The target was bacterial tRNA pseudouridine synthase A.

Target sequence: MNSYMLSIAYDGTNYYGFQKQKNKPTIQGKLEEALNLLVDSYELNYSGRTDAGVHAKSQIVNIKTDLILDSKKISSLNKILGDSISINSFKIVSSDFHARYGATERTYKYLVRDSKSNYPHLNKNTYQHYSLLNLEDLNKVAQLFIGEHNFSSFSKIEKFNNPERSIFSSKWIKKNEIYEYTIIANSFLRNMVRNIVGVQLAYCDQKLSLQDILNELKKPSGERLNFIAPAHGLILWKVKY

Starting binder: MSKDRVKERMLEYFEKPELISDNELKELIDKWAKEEGLTDDEKDDVQYEMEDVSTDVFTKKYFKILGR

Here is the predicted structure of the unmutated complex.
């Protein structure tokens, strides 16, 4: 058995998320359709699932197989995968490597344009927000999320989930009329990044106060702050091991 | 309630000392979801939750084995 680590980029627009589902197009499903042409048996692990419509610059998949993967096989897989999914790098890793359990950091980026920057040709991977934004205000709220918190009010939490997460970085920058949010954590709950972005935009739109957000971080009410940014602005940027 | 029965079985299974592969996790969920008559949406919800739970449980086991 050989163990490989693959870095996979994808346009999530026409997919129902990363994780394979019955009768729905998914990134994993498409990847496995291609793999099944080369190998009868493999174990596949991935660093994390992404929601329907969410993109990736570098989703990490590790594959254990008797097949020897080389550049020619990767090129063949990429031809089968088409224009929306690309295996951009691969390497041999230890048999002990696990893409999900071994990950120490996950980085997401979220791209937003405010009402002064209405450019429909950018809609595929940036979110067109309906009002003005201010970088100082965005970063005032972004910094609240740094540290260890209970994120049950900022996610789709279930009975047995552990709602505590450690956010290592939460920051906005503005590049060429685009607001770019970067968040780095050990891991994320379901919908968590999109919820955190949605809440920050709601603060800038005066629908939430900083105190409303602080209260839910310190003493969660049991009710989700139901402001969820659209999936197409979100990109899984990097996974660290 | 049928979702909870699948989740309870998964939690008991996670008490075993061995790491579980993602393929084995999916196979157990598929099997027990079928036994309990879960809809596809219910099974997806269970899988999402149990993957997160398994990450929490097995990340600790994984790094302990590696001495990290």
């Amino acid at each position: 058995m050989n163990s490989y680590m693959l870095s996979i980029a994808y346009d999530g627009t026409n997919y129902y998320g990363f994780q394979k589902q019955k009768n729905k197009p998914t990134i994993q499903g498409k990847l496995e359709e291609a793999l099944n042409l080369l190998v009868d048996s493999y174990e596949l692990n991935y660093s994390g699932r992404t929601d329907a419509g969410v993109h990736a610059k570098s989703q990490i998949v590790n594959i254990k197989t008797d097949l020897i993967l080389d550049s020619k096989k990767i090129s063949s897989l990429n031809k089968i995968l088409g224009d929306s999914i690309s295996i951009n790098s691969f390497k041999i890793v230890s048999s002990d490597f696990h893409a999900r359990y071994g990950a120490t950091e996950r980085t997401y980026k979220y791209l937003v344009r405010d009402s002064k920057s209405n450019y429909p040709h950018l809609n595929k991977n940036t979110y067109q927000h309906y009002s003005l934004l201010n970088l100082e205000d965005l970063n005032k709220v972004a910094q609240l999320f740094i540290g260890e918190h209970n994120f049950s009010s900022f996610s789709k939490i279930e009975k047995f989930n552990n709602p505590e997460r450690s956010i290592f970085s939460s920051k906005w920058i503005k590049k060429n009329e685009i607001y770019e949010y970067t968040i780095i954590a050990n891991s994320f709950l379901r919908n968590m990044v999109r919820n955190i972005v949605g809440v920050q935009l709601a603060y800038c739109d005066q629908k939430l106060s900083l105190q409303d957000i602080l209260n839910e971080l310190k003493k969660p009410s049991g009710e989700r702050l139901n402001f969820i940014a659209p999936a197409h602005g979100l990109i899984l940027w990097k996974v660290k091991y | 309630m049928s979702k909870d029965r699948v989740k309870e079985r998964m939690l008991e299974y996670f008490e075993k000392p061995e790491l579980i592969s993602d393929n084995e996790l999916k196979e157990l969920i598929d099997k027990w979801a079928k036994e309990e008559g879960l809809t596809d949406d219910e099974k997806d919800d269970v899988q999402y939750e149990m993957e997160d739970v398994s990450t929490d449980v097995f990340t600790k086991k994984y790094f302990k084995i590696l001495g990290r």

All structures and binding effects described here were computed, and none were measured.

## Variant 1: E51D

Glu51, in the binder's third helix, hydrogen-bonded to target Gln19 and Tyr46 and, through its backbone, to Arg100. With E51D, the binder was predicted to perform like the starting design, which remained the baseline. The shorter side chain lost Tyr46 but kept the other two bonds and its charge, which apparently sufficed.

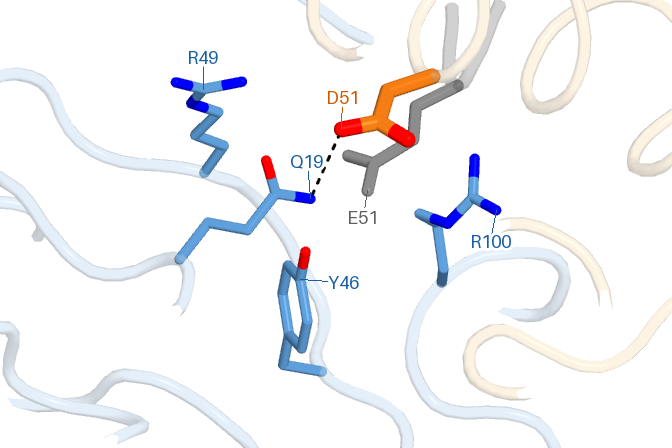
E51D is shown near target Gln19, Tyr46 and Arg100, with the old side chain gray, the new one orange and target residues blue. In every panel, a dashed line is a polar contact in that particular model; the description keeps to bonds found in a majority of the models.

## Variant 2: Y48P

Binder Tyr48, in helix 3, lay against target Arg49 and Arg190 and hydrogen-bonded to the target's Asp51. Predicted binding held with Y48P, and the baseline stayed. Proline retained only Arg49, adding a backbone hydrogen bond to it. New salt bridges elsewhere may have offset the missing ring.

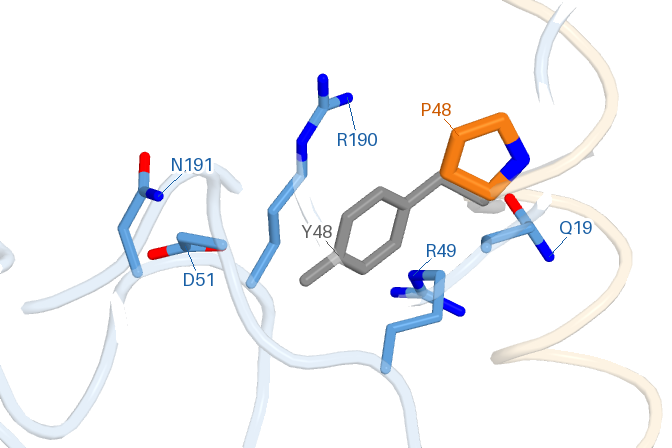
Y48P is shown with target Arg49, Asp51 and Arg190.

## Variant 3: N23F/E51D

Binder Asn23, in helix 2, hydrogen-bonded to the backbone of target Tyr42, while Glu51 bonded to target Gln19, Tyr46 and Arg100. N23F/E51D was expected to come out far behind the baseline and was dropped.

The new aspartate paired with target Arg49 and Arg100, but Phe23 found no stable partner, and binder residues 20 to 22 lost contacts. Since E51D alone had been neutral, the bulky ring or the combination was probably responsible.

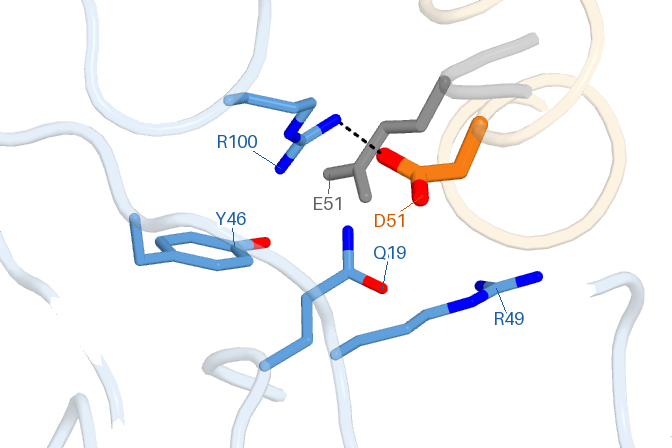
The E51D mutation of this pair is shown with target Gln19, Tyr46, Arg49 and Arg100.

## Variant 4: L11F

Binder Leu11, in helix 1, rested against target Phe160. The L11F binder was predicted to underperform the baseline and was set aside. Phe11 still met Phe160, but binder residues 20 to 22 lost contacts with target Tyr101, Glu43 and Asn45. The larger side chain may have shifted how the binder sat.

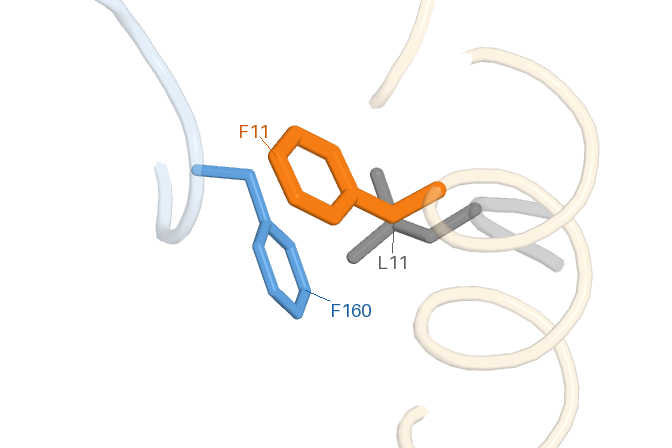
L11F is shown beside target Phe160.

## Variant 5: S54A

Binder Ser54, in helix 3, hydrogen-bonded to target Arg100. Predicted binding improved with S54A, which became the baseline. Ala54 only grazed target Tyr101, and binder Asn23 switched its backbone partner from target Tyr42 to Leu44. Alanine favors helices more than serine does, which may have outweighed the lost bond.

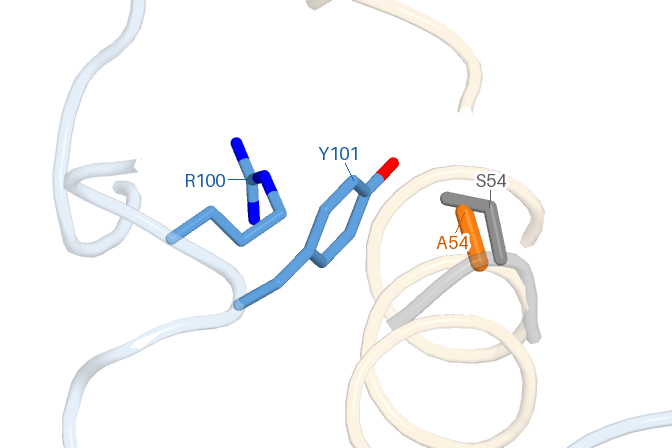
S54A is shown with target Arg100 and Tyr101.

## Variant 6: Y48Q/E49R

Binder Tyr48 contacted target Arg49, Asp51 and Arg190. Its neighbor Glu49 lay against target Glu158 and Phe160 and hydrogen-bonded to the latter's backbone. Y48Q/E49R was expected to fall far behind the baseline and was not kept.

Gln48 retained only target Arg49. The binder's new arginine formed a salt bridge with target Glu158 but approached the like-charged Arg190. Repulsion was a plausible cause, though this variant could not separate the two mutations.

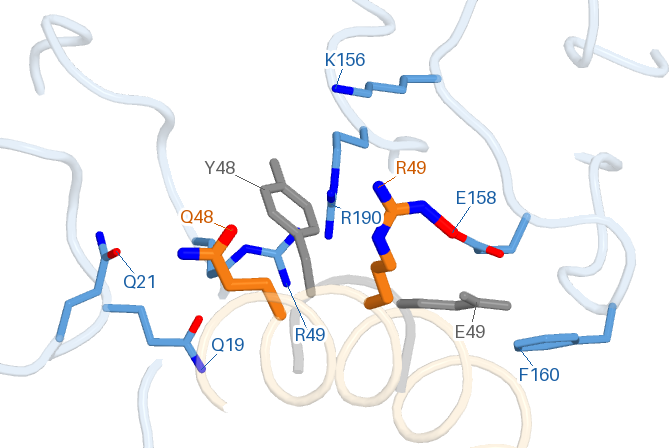
Y48Q/E49R is shown with target Arg49, Glu158, Phe160 and Arg190.

## Variant 7: N23Q/F63E

Binder Asn23 now bonded to the backbone of target Leu44, and Phe63, late in helix 3, lay against target Gly102 and Thr104. With N23Q/F63E, the binder was predicted to outperform the baseline, and both mutations were carried forward. Gln23 merely brushed target residues 42 to 45, and Glu63 had no lasting contact. The contacts did not explain the gain, and neither mutation could be credited alone.

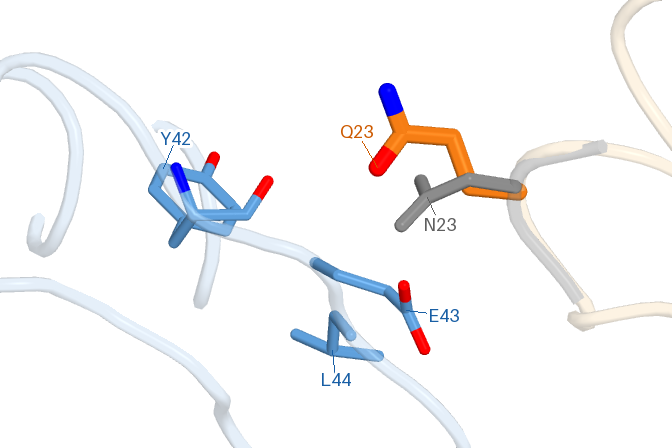
The N23Q mutation of this pair is shown with target Tyr42, Glu43 and Leu44.

## Variant 8: T59S

Binder Thr59, in helix 3, made only glancing contact with target Arg100 and Tyr101. Predicted binding held with T59S, leaving the baseline unchanged. Ser59 settled against Tyr101 and hydrogen-bonded to its backbone, apparently for little net benefit.

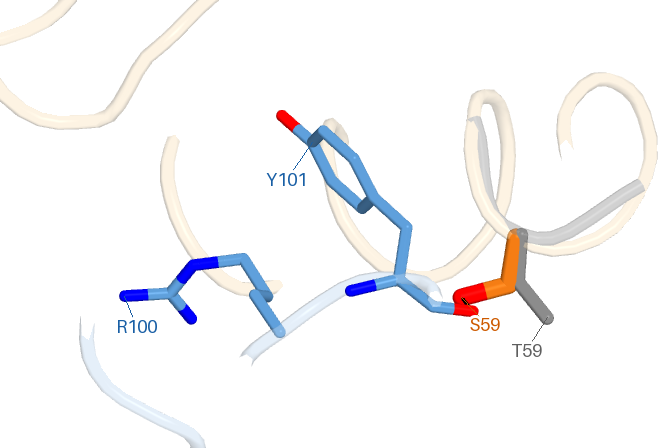
T59S is shown with target Arg100 and Tyr101.

## Variant 9: E49R

Binder Glu49 lay against target Glu158 and Phe160, hydrogen-bonding to the backbone of Lys159 and Phe160. E49R alone was expected to trail the baseline by a wide margin and was discarded.

The arginine paired with Glu158 but lost those bonds and sat near target Lys156 and Arg190. Binder Asp4 and Leu11 also lost contacts with this loop. A long, positive side chain probably suited the basic surroundings poorly, despite its one acidic partner.

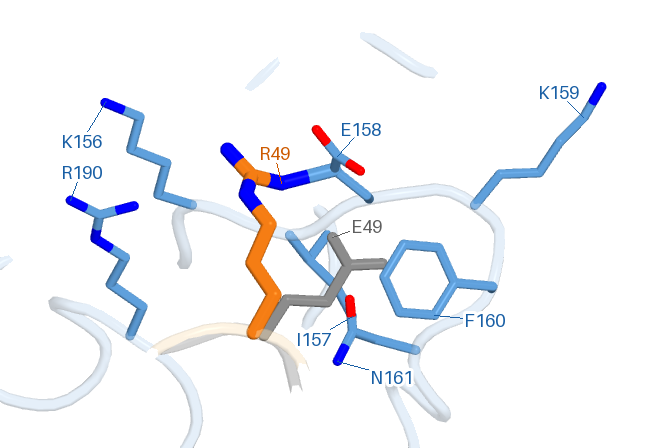
E49R is shown with target Lys156, Glu158, Lys159, Phe160 and Arg190.

## Variant 10: E49I/T59D

Binder Glu49 engaged the target loop from Glu158 to Phe160, while Thr59 skimmed target Arg100 and Tyr101. The E49I/T59D binder was predicted to perform far below the baseline, which stayed.

Ile49 touched Glu158 and bonded through its backbone to target Asn161, while Asp59 had no steady partner. Binder Asp22 lost contacts with target Asn45 and Tyr46. Either a branched hydrocarbon against the loop or an unpaired charge could have been costly.

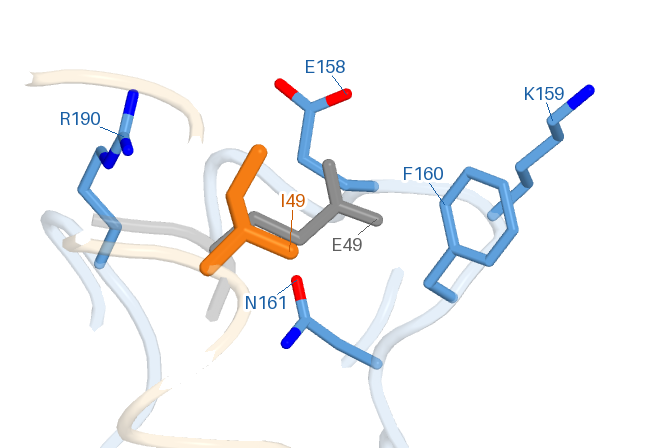
The E49I mutation of this pair is shown with target Glu158, Phe160 and Asn161.

## Variant 11: E51T

In this baseline, binder Glu51 hydrogen-bonded to target Tyr46 and formed a salt bridge with Arg100. Predicted binding worsened with E51T, and glutamate was retained. Thr51 hardly reached target Gln19 or Arg100. Given the earlier tolerance of aspartate, this position seemed to prefer an acid near the target's arginines.

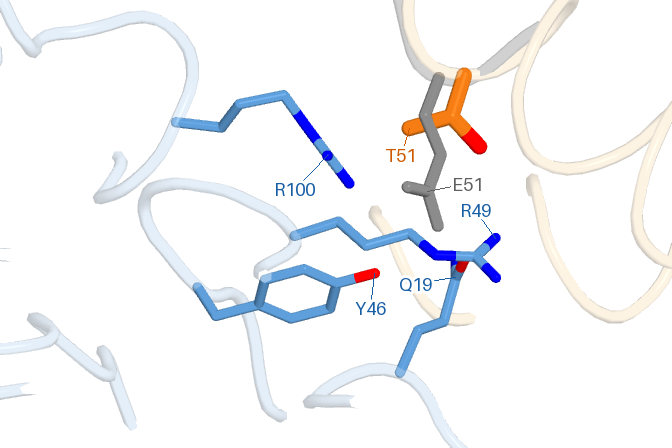
E51T is shown with target Gln19, Tyr46 and Arg100.

## Variant 12: F58Q

Binder Phe58, in helix 3, packed against target Tyr101. F58Q was expected to finish far behind the baseline and was dropped. Gln58 still touched Tyr101, but a polar amide probably replaced the broad aromatic surface poorly. Binder Asp41 and Asp44 also lost salt bridges.

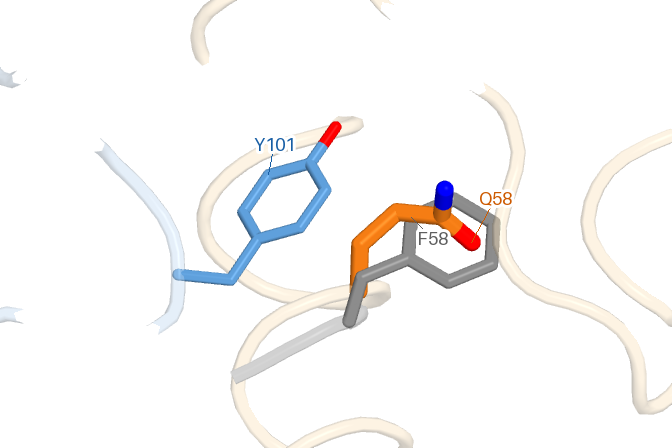
F58Q is shown beside target Tyr101.

## Variant 13: D52I

Binder Asp52, in helix 3, hydrogen-bonded to target Asn161 and formed a salt bridge with Arg165. The D52I binder was predicted to outperform the baseline and replaced it.

Ile52 nestled against target Asn161, Leu189 and Arg190, while binder Asp56 took over the bridge to Arg165. The likely benefit was added nonpolar packing with the charge pairing preserved one helical turn away.

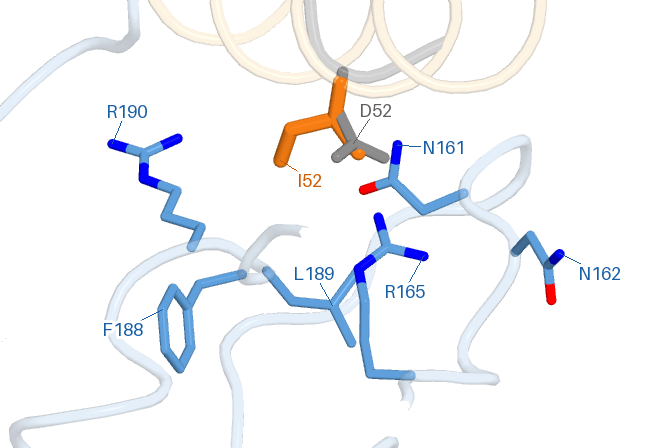
D52I is shown with target Asn161, Arg165, Leu189 and Arg190.

## Variant 14: E49S

Binder Glu49 still lay against target Glu158 and Phe160, with hydrogen bonds to the Lys159 and Phe160 backbone and to Asn161. Predicted binding held with E49S, so glutamate stayed.

Ser49 gave up Lys159 and Phe160 but added a side-chain bond to Asn161 and removed the like-charge pairing with Glu158. Neither the negative charge nor the lost bonds therefore seemed essential, provided a small polar group took their place.

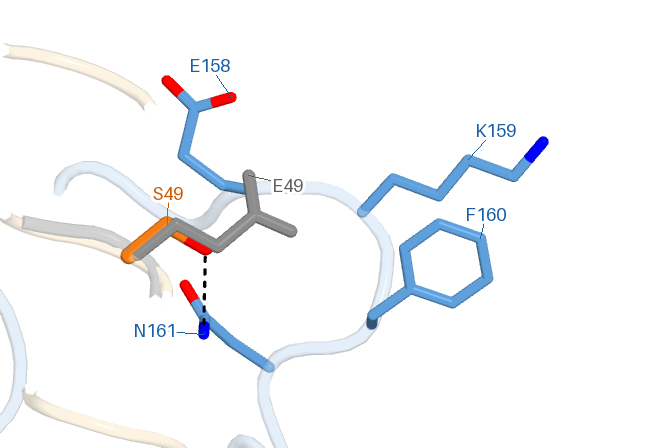
E49S is shown with target Glu158, Lys159, Phe160 and Asn161.

## Variant 15: D56F

Binder Asp56, in helix 3, formed the salt bridge with target Arg165. D56F was expected to come out behind the baseline and was not kept. Phe56 leaned on target Asn162, and binder Glu49 lost its bonds to the Lys159 and Phe160 backbone. Packing against a polar residue probably could not repay the lost charge pair.

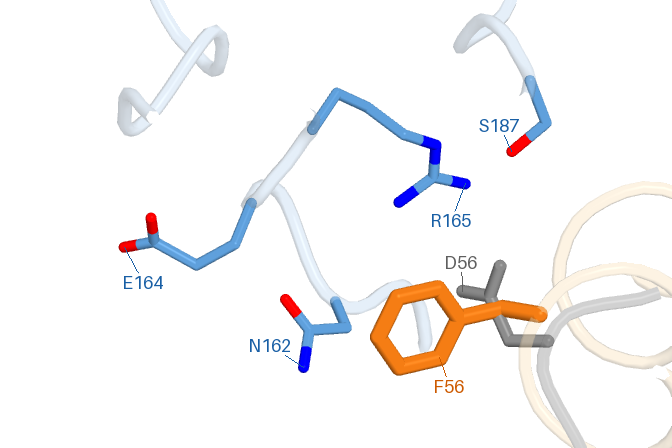
D56F is shown with target Asn162 and Arg165.

## What the predictions favored

The best design was variant 13, carrying N23Q/D52I/S54A/F63E, and it was predicted to bind far better than the start.

Final binder: MSKDRVKERMLEYFEKPELISDQELKELIDKWAKEEGLTDDEKDDVQYEMEIVATDVFTKKYEKILGR

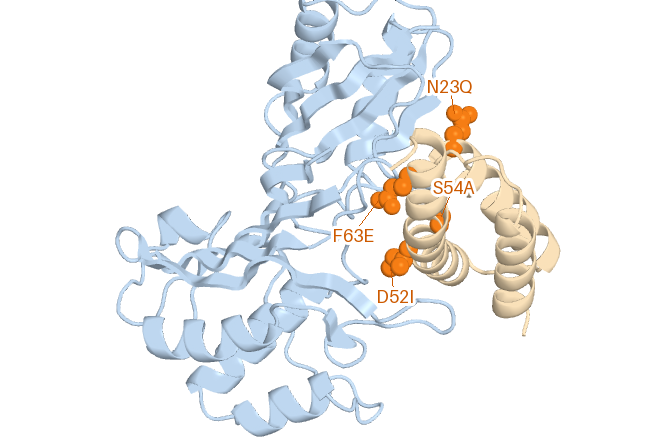
The final complex is shown with the target pale blue, the binder pale orange and side chains that differ from the start as orange spheres.

Helix 3 carried most of the modelled interface. The predictions favored an aromatic ring at binder position 58 against target Tyr101, isoleucine at 52 against target Leu189, and alanine at 54. They also favored acids at binder positions 51 and 56, near target Arg100 and Arg165, and glutamate or serine at 49.

Binder Lys7, Leu11, Met50 and Val53 gathered around target Phe160, while Asp22 and Tyr62 supplied further contacts, though of these only Leu11 was varied. Binder position 48 tolerated proline and 59 tolerated serine, and Gln23 and Glu63 were favored as a pair.

The predictions argued against arginine at binder position 49, threonine at 51, glutamine at 58 and phenylalanine at 11 or 56. Phenylalanine at 23, isoleucine at 49 and aspartate at 59 were suspect, but appeared only in double mutants.